# Fitting an antibody to the strand edge of a KaiB protein

How do you grip a surface where charges and greasy side chains sit side by side? Our target, a bacterial protein of the KaiB circadian clock family, offers a strand edge with backbone groups free to hydrogen bond. Acidic, basic and hydrophobic residues surround it, so an antibody Fv has to cover the nonpolar patches without stranding the charges.

Here is the target: MDTEQGQYVLRLYISGMTSNSRKAIENTKKICDEFLEGHYELEIIDIHQQPIFAKEGQIVAAPTLVKELPPPLRKFIGDMSKTERILAGLDLRKKN

And here is the starting Fv: VH: QVQLVESGPALVKPTQTLTLTCSFSGFSLTRRYARISWIRQPPGKALEWLALIFGNDIKAYSSSLKTRLTISKDTSKSQVVLTMTNMDPVDTATYYCARKGPPVSFSGVEMDLWGRGTLVTVSS VL: QPVLTQPPSASGTPGQRVTISCSGSSSNIGDLIVSWYQQVPGTAPKLLIYGNDFRPSGVPDRFSGSKSATSASLAISGLQSEDEADYYCAAHGGSNSLELVFGGGTKLTVL

Here is the predicted structure of the unmutated complex.
């Protein structure tokens, strides 16, 4: 029984700790903490420091948020400030 | 429970090859960027990073030691293995394995789960 | 590959605030992303700070990190006797490198 089952696995690719990168980090953490507390892993990857991950992740812009799990894979480009679009793409928006 | 345990010989002779095993439980290395690193610490000295391996089999080695190091994994046994050739008394150290853990980390610098370490003495 | 320089020792009394610095080889730690580790003698290191100033769950909020273009700092407020330990900064070893570099460590004594 894998303790990681049902968990969101997210990767946020940034290029240096710029103001845009910090906004993306903060916005992503807020979403994860509010909607996914206890059920996510978020890895922040600085492709300025480690450019091999840009190729490996097929990343052509930064910041980019990638949801790897649960399937399907989703990518979001920008500072993650458009919360409702991110939630919808992560399947986290509740229906009324 | 999530754990890492280092195992290997406590004593090796100069020129011998050291083989260390990191046995882990409570998580897996099947995800692409899951990783385990090896770090050593000579008695009374600073920490020194040695190598890492990712779940997708990407590997990296300390530039000063890369000709002496090989890292591999066996995900079915939940093990990561480090070999270090041509051991010398200056390689006497406590050897740790460590991994990145949830929920948030920066790649390559966050190791929040460490084994207890294993002391390796290199002496004739 | 950058060299991370830390003072070899620091001290304080209970309740005080102590700061431990970490600087790069040219006093420029600029684009590096820094983490901090605590090591109580005889034990494995414990992560205190990641991403320059983020604190993992379970680490008291009296530990804080900061970073400028020329240095990174770990601050410990409300110093307690159990904070007596070795403290290491760490960062990537340079451009296009997966290599991690540790500072030389700072021994903190609580007087």
């Amino acid at each position: 029984m894998d303790t990681e089952q049902g968990q969101y696995v997210l990767r946020l690719y940034i290029s240096g700790m710029t103001s845009n990168s910090r906004k993306a980090i903060e916005n992503t953490k807020k979403i994860c903490d509010e909607f996914l507390e206890g059920h996510y892993e978020l890895e922040i990857i600085d492709i300025h420091q480690q450019p091999i991950f840009a190729k490996e992740g097929q990343i052509v812009a930064a910041p980019t948020l990638v949801k790897e799990l649960p399937p399907p894979l989703r990518k979001f480009i920008g500072d993650m400030s458009k919360t409702e679009r991110i939630l919808a793409g992560l399947d986290l928006r509740k229906k009324n | 429970q999530v754990q890492l345990v280092e195992s290997g010989p406590a004593l090796v002779k100069p020129t011998q090859t050291l083989t260390l095993t990191c046995s882990f439980s409570g998580f897996s290395l099947t995800r692409r960027y899951a990783r385990i690193s090896w770090i050593r610490q000579p008695p009374g000295k600073a920490l020194e990073w040695l190598a890492l391996i990712f779940g997708n089999d990407i590997k990296a080695y300390s530039s000063s030691l890369k000709t002496r190091l090989t890292i591999s994994k066996d995900t079915s046994k939940s093990q990561v293995v480090l070999t270090m050739t041509n051991m010398d008394p200056v390689d006497t150290a406590t050897y740790y394995c460590a991994r990145k853990g949830p929920p948030v980390s920066f790649s390559g610098v966050e190791m929040d789960l460490w084994g207890r370490g294993t002391l390796v003495t290199v002496s004739s | 590959q950058p060299v991370l320089t830390q003072p070899p020792s620091a001290s304080g009394t209970p309740g005080q605030r102590v700061t431990i610095s970490c600087s790069g080889s040219s006093s420029n730690i600029g684009d590096l992303i820094v983490s901090w580790y605590q090591q109580v003698p005889g034990t494995a290191p414990k992560l205190l700070i990641y991403g320059n100033d983020f604190r993992p769950s379970g680490v008291p909020d009296r530990f804080s990190g900061s970073k400028s273009a020329t240095s990174a700092s770990l601050a410990i407020s409300g110093l307690q006797s159990e904070d007596e330990a070795d403290y290491y900064c760490a960062a990537h070893g340079g451009s296009n490198s997966l290599e991690l570099v540790f500072g030389g460590g700072t021994k903190l004594t609580v007087l």

Every structure and every verdict on binding comes from computation, and none from experiment. Numbering runs sequentially along each chain, not by an antibody scheme. Binder residues carry VH or VL, and unprefixed residues belong to the target.

At the start, CDR-H3 pairs its backbone with the target's Leu42 and Ile44. VH Arg31 and VH Arg35 form salt bridges with Glu41 and Glu43, while VL reaches Met17, Arg22 and the region around Gln49. We compare each variant with the incumbent, the best design so far.

## VL Leu32Ile + VL Ser97Thr

This variant ranks about the same, so we keep the starting design. VL position 32 only grazes Gln49 with either isomer. The added methyl of VL Thr97 brings closer contact with Gln49, but VL Ile33 loses Met17, perhaps an even trade.

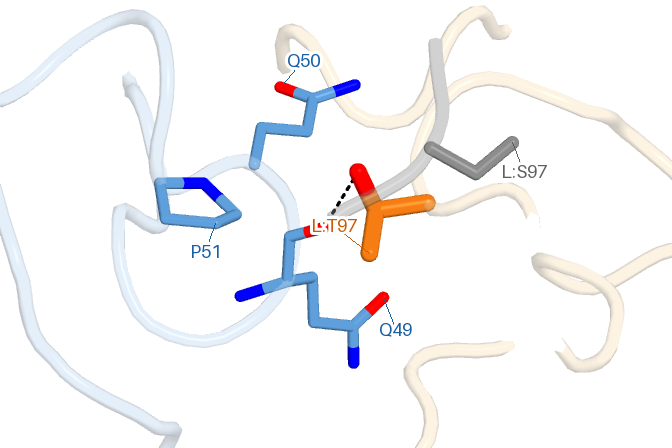
VL Ser97Thr near Gln49, Gln50 and Pro51, with the old side chain gray, the new one orange and target residues blue. Only one of the repeated predictions is pictured each time, with dashes for its possible hydrogen bonds; the description keeps to bonds found in a majority of the models.

## VH Lys100His + VH Ser107Tyr

The pair ranks far worse. In the incumbent, VH Lys100 lies against Glu43, while VH Ser107 hydrogen bonds to Glu43, touches Ile45 and pairs its backbone with Ile44. The variant cannot be placed reliably, so its contacts are unknown. Crowding by the rings is plausible, but we cannot divide the blame.

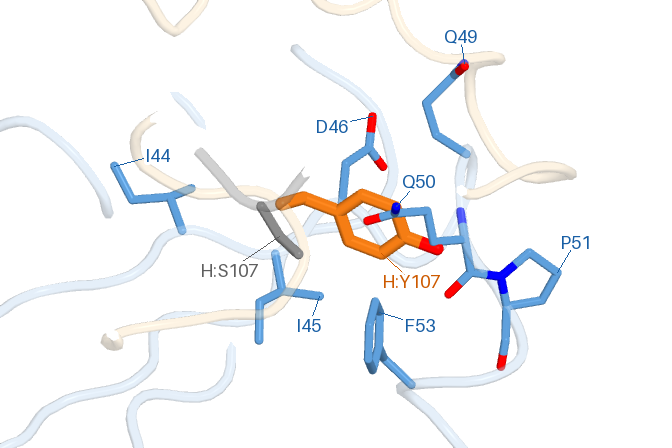
VH Ser107Tyr, laid onto the earlier design's pose, near Ile44, Ile45, Gln50 and Phe53.

## VH Ser107His

With this replacement alone, computed binding goes down. Again the model finds no trustworthy pose. Serine sits tight against the target strand, and I infer that an imidazole ring is too bulky for that space.

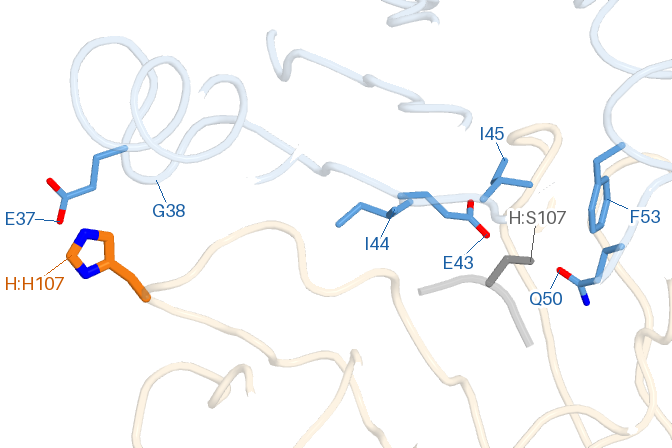
VH Ser107His, laid onto the earlier design's pose, near Glu43, Ile44 and Ile45.

## VH Ser28Arg

The ranking holds level, and the incumbent stays. Serine only brushes Asp2, and arginine brushes Met1 and Asp2. Offering a positive charge to an acid apparently achieves little out here, where no salt bridge forms.

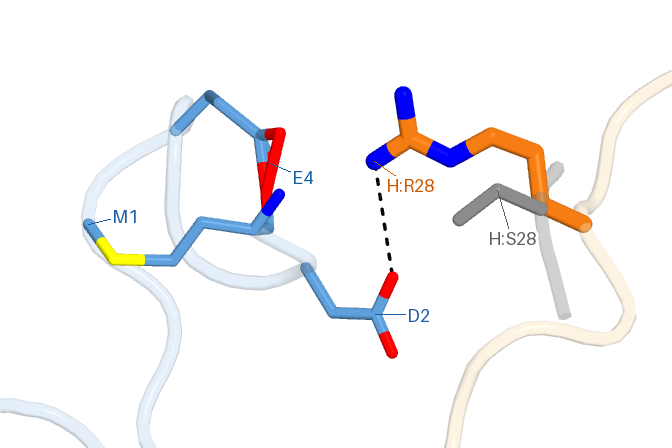
VH Ser28Arg beside Met1, Asp2 and Glu4.

## VL Ile33Tyr

Computed binding goes up, giving us a new incumbent. Isoleucine rests on Met17 and Asp46. Tyrosine keeps both contacts, reaches Gln49 and adds a hydrogen bond to Asp46. A ring with a polar tip seems well suited to a spot where methionine adjoins a carboxylate.

Elsewhere, VH Tyr33 gains a hydrogen bond to Glu56, VL His92 gains one to Gln49, and VH Val104 meets Lys29.

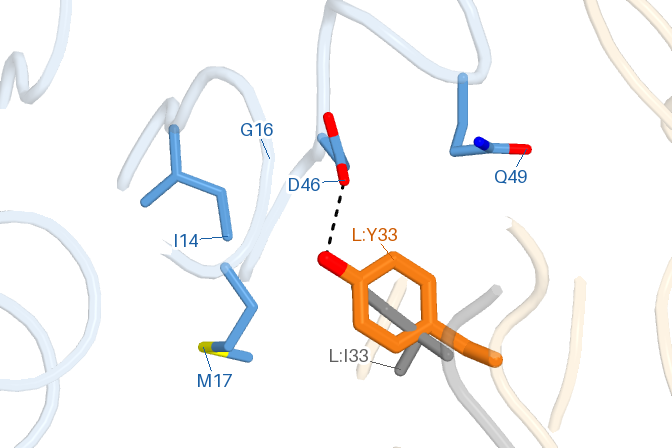
VL Ile33Tyr among Met17, Asp46 and Gln49.

## VH Ser107Thr + VL His92Asn

This variant ranks better, and we carry both replacements forward. VH Thr107 preserves the backbone pairing with Ile44 and extends serine's packing to Gln50 and Phe53. An extra methyl may fill space that cannot take a ring.

VL position 92 gives up its hydrogen bond to Gln49, with asparagine just skimming Gln50. Nearby, VL Asn96 shifts from Pro51 to Ile52, VL Ser97 bonds to the Gln49 backbone, and VH Ile58 gains Phe53. Neither replacement can claim the credit alone.

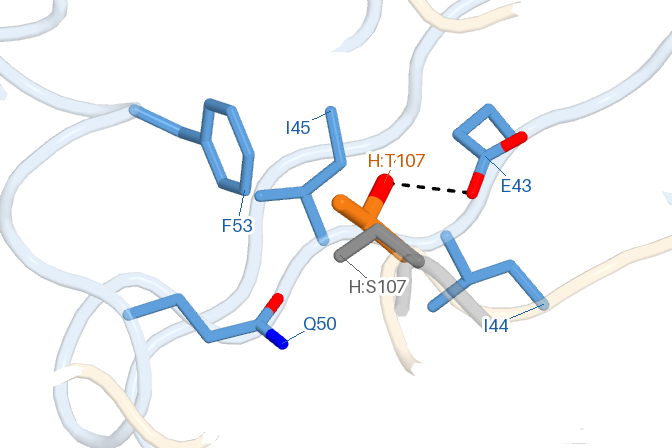
VH Ser107Thr with Glu43, Ile44, Ile45, Gln50 and Phe53.

## VH Arg32Ser + VH Thr107Gly

Here computed binding falls. VH Arg32 has a salt bridge with Glu68, though it sits near the like charge of Arg11. Serine exchanges both for a hydrogen bond to Arg11. VH Gly107 keeps the backbone hydrogen bonds but loses threonine's packing on Glu43, Ile45, Gln50 and Phe53. Either loss could matter.

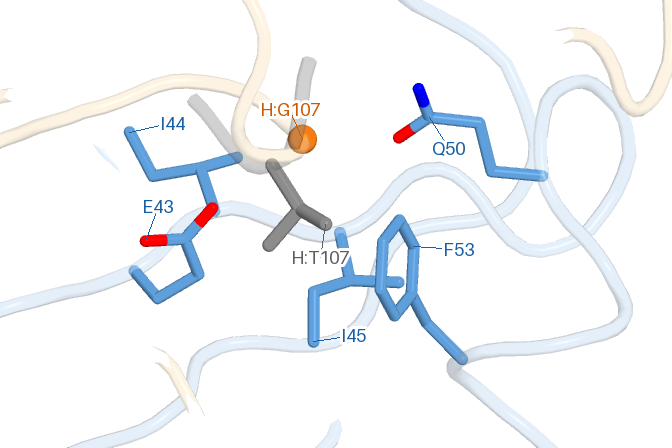
VH Thr107Gly facing Glu43, Ile45, Gln50 and Phe53.

## VH Tyr33Glu + VH Pro103Tyr

The incumbent stands, because this pair ranks worse. VH Glu33 makes a salt bridge with Arg11, but it also approaches the negative Glu43 and abandons tyrosine's contacts with Ile45, Phe53 and Glu56. On so mixed a surface, a charge may pay for one neighbor what it gains from another.

VH Tyr103 retains the backbone bond to Leu42 but loses proline's contact with Tyr40.

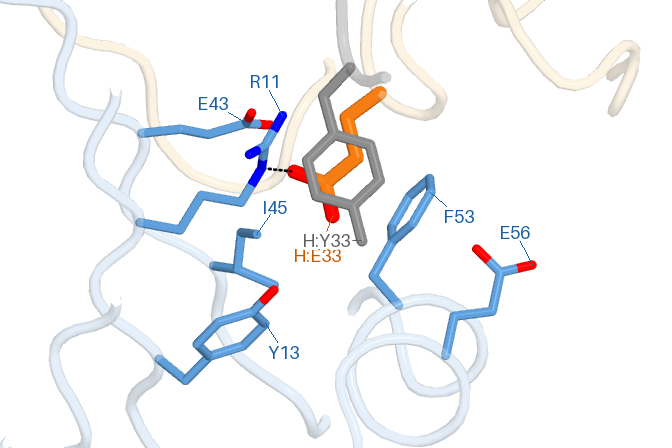
VH Tyr33Glu among Arg11, Glu43, Ile45, Phe53 and Glu56.

## VH Arg31Glu + VH Phe106Leu

Computed binding goes down with these two. Reversing the charge at VH position 31 removes the salt bridge with Glu41 and leaves only glancing contacts with Val9, Arg11 and Leu69. VH Leu106 still touches Met17 and Ile44, as phenylalanine does. That makes the reversal my main suspect, although it is not tested alone.

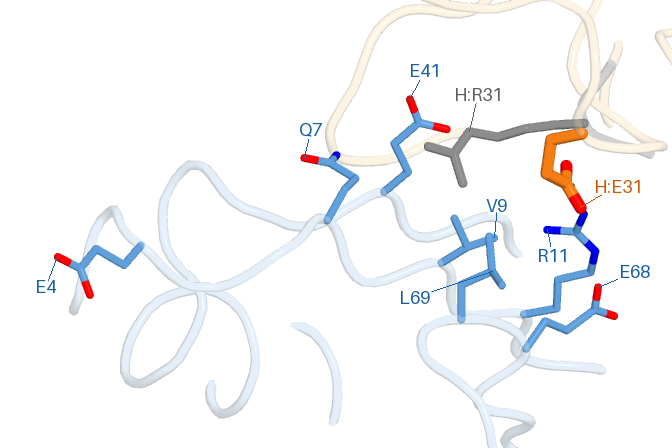
VH Arg31Glu near Val9, Arg11, Glu41 and Leu69.

## VH Val104His + VH Ser105Glu

Now the ranking is far worse. VH Val104 nestles against Lys29, Tyr40 and Leu42, whereas histidine keeps only Tyr40. VH Ser105 pairs its backbone with Leu42 and Ile44 and hydrogen bonds to Glu43, whereas glutamate holds no lasting contact. Repulsion from Glu43, a poor histidine fit or both may be breaking the strand pairing.

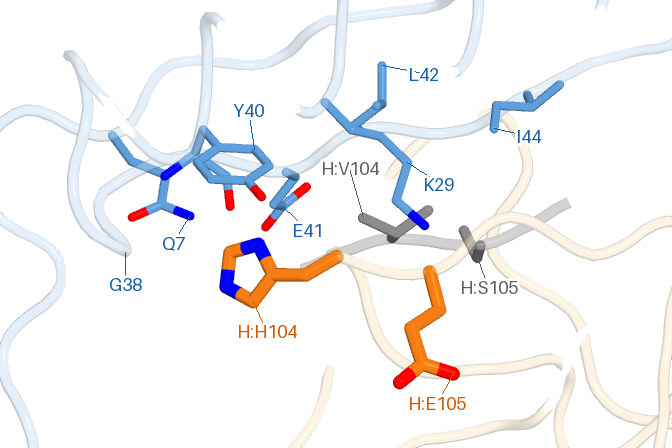
VH Val104His + VH Ser105Glu near Lys29, Tyr40, Leu42 and Ile44.

## VL Leu32Glu + VL Leu98Gly

Computed binding drops steeply. VL position 32 remains at the fringe of Gln49, but glycine at VL position 98 removes the leucine that covers Phe53. VH Ile58 also loses Phe53, and VL Asn96 loses Ile52. Uncovering this hydrophobic patch is the likelier cause, though the new charge may contribute.

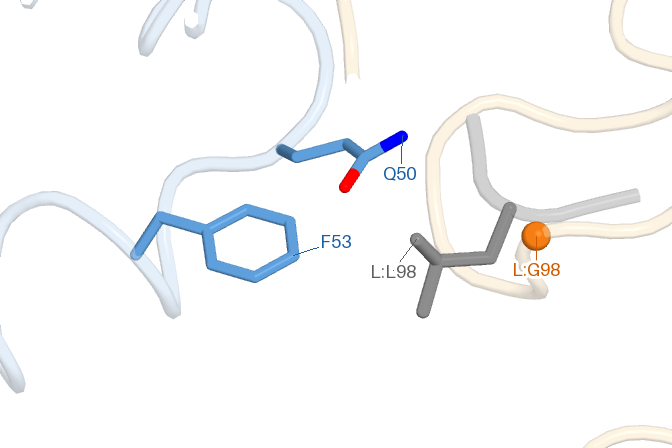
VL Leu98Gly opposite Gln50 and Phe53.

## VH Ser105Met + VL Ser95Asn

This combination ranks worse. VH Met105 keeps the backbone pairing with Leu42 and Ile44, but merely leans on Glu43 where serine hydrogen bonds to it. VL position 95 has no stable contact before or after. Together with the glutamate variant, this suggests that VH position 105 prefers a small hydroxyl side chain.

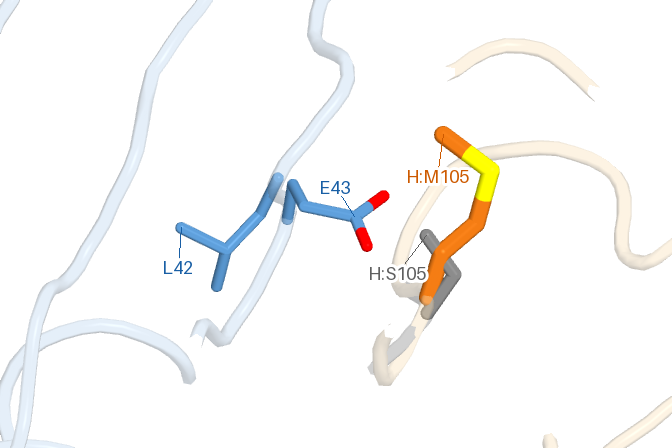
VH Ser105Met beside Leu42 and Glu43.

## VH Arg32Ser + VH Thr107Ser

Down goes computed binding. VH Ser32 again trades the Glu68 salt bridge for a hydrogen bond to Arg11. VH Ser107 loses threonine's packing and backbone bonds, keeping only a faint touch on Gln50. Because the glycine variant also carries VH Arg32Ser, we cannot separate the cost of losing arginine from that of shrinking threonine.

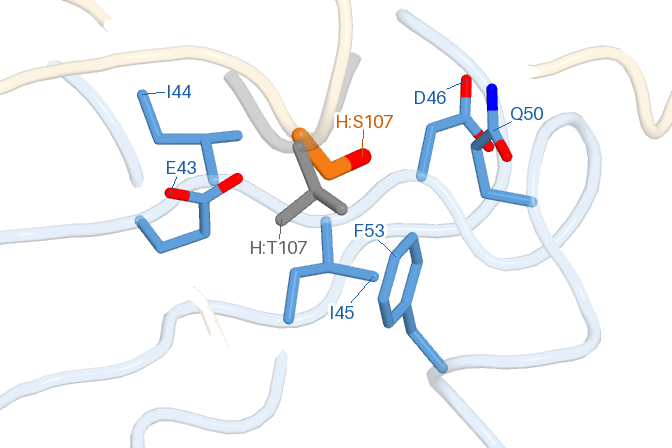
VH Thr107Ser near Glu43, Ile44, Ile45 and Gln50.

## VH Tyr33Phe + VH Phe106Ile

This pair ranks better and becomes the incumbent. VH Phe33 gives up the hydrogen bond to Glu56, stays on Arg11, Ile45 and Phe53, and adds Glu43. VH Ile106 keeps Ile44 but lets go of Met17, while VH Thr107 loses Ile45 and its bond to Glu43.

The contacts do not readily explain the gain. Isoleucine's liking for strand conformations might help, as might no longer burying a hydroxyl, but neither replacement is isolated.

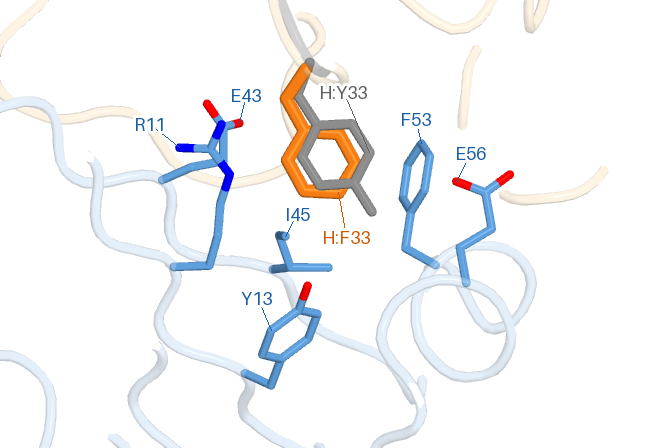
VH Tyr33Phe among Arg11, Glu43, Ile45, Phe53 and Glu56.

## VL Asp31Gly

Computed binding is essentially unchanged, so we keep the aspartate. The hydrogen bond to Gln49 involves the backbone and survives with glycine, which suggests that the side chain contributes little.

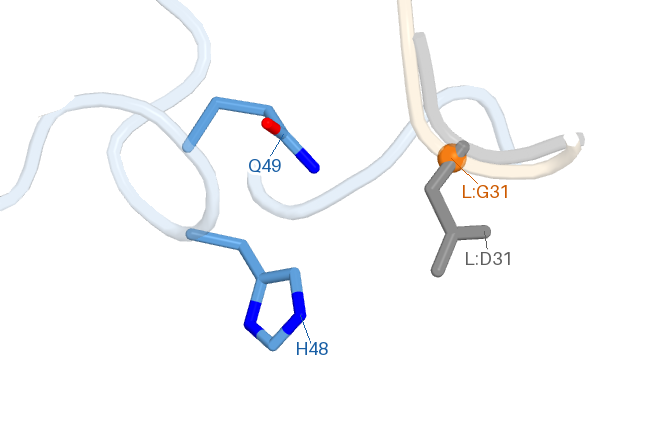
VL Asp31Gly next to His48 and Gln49.

## What this target asks of a binder

The best design carries VL Ile33Tyr + VL His92Asn + VH Tyr33Phe + VH Phe106Ile + VH Ser107Thr. It ranks far better than the start, with a moderately confident predicted interface.

Here is its sequence: VH: QVQLVESGPALVKPTQTLTLTCSFSGFSLTRRFARISWIRQPPGKALEWLALIFGNDIKAYSSSLKTRLTISKDTSKSQVVLTMTNMDPVDTATYYCARKGPPVSITGVEMDLWGRGTLVTVSS VL: QPVLTQPPSASGTPGQRVTISCSGSSSNIGDLYVSWYQQVPGTAPKLLIYGNDFRPSGVPDRFSGSKSATSASLAISGLQSEDEADYYCAANGGSNSLELVFGGGTKLTVL

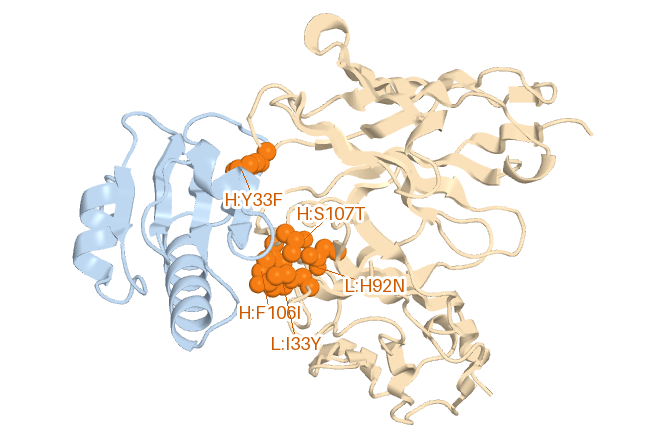
The final complex, with the target pale blue, the binder pale orange and side chains that differ from the start as orange spheres.

The predictions favor a CDR-H3 that pairs its backbone with Leu42 and Ile44 and carries compact side chains: VH Val104 against Tyr40, VH Ser105 bonded to Glu43, VH Ile106 on Ile44, and threonine at VH position 107. Around it, they favor hydrophobic cover for Phe53 from VH Phe33, VH Phe54, VH Ile58 and VL Leu98. The clearest single lesson is VL Tyr33, which serves both Met17 and Asp46.

The preferred design also keeps VH Arg31, VH Arg32 and VH Arg35 opposite Glu41, Glu68 and Glu43, and VL Asp53 opposite Arg22. Since most replacements come in pairs, these preferences are partly inference. Still, the predictions argue against rings at VH position 107, long side chains at VH position 105, acids near Glu41 or Glu43, and leaving Phe53 uncovered.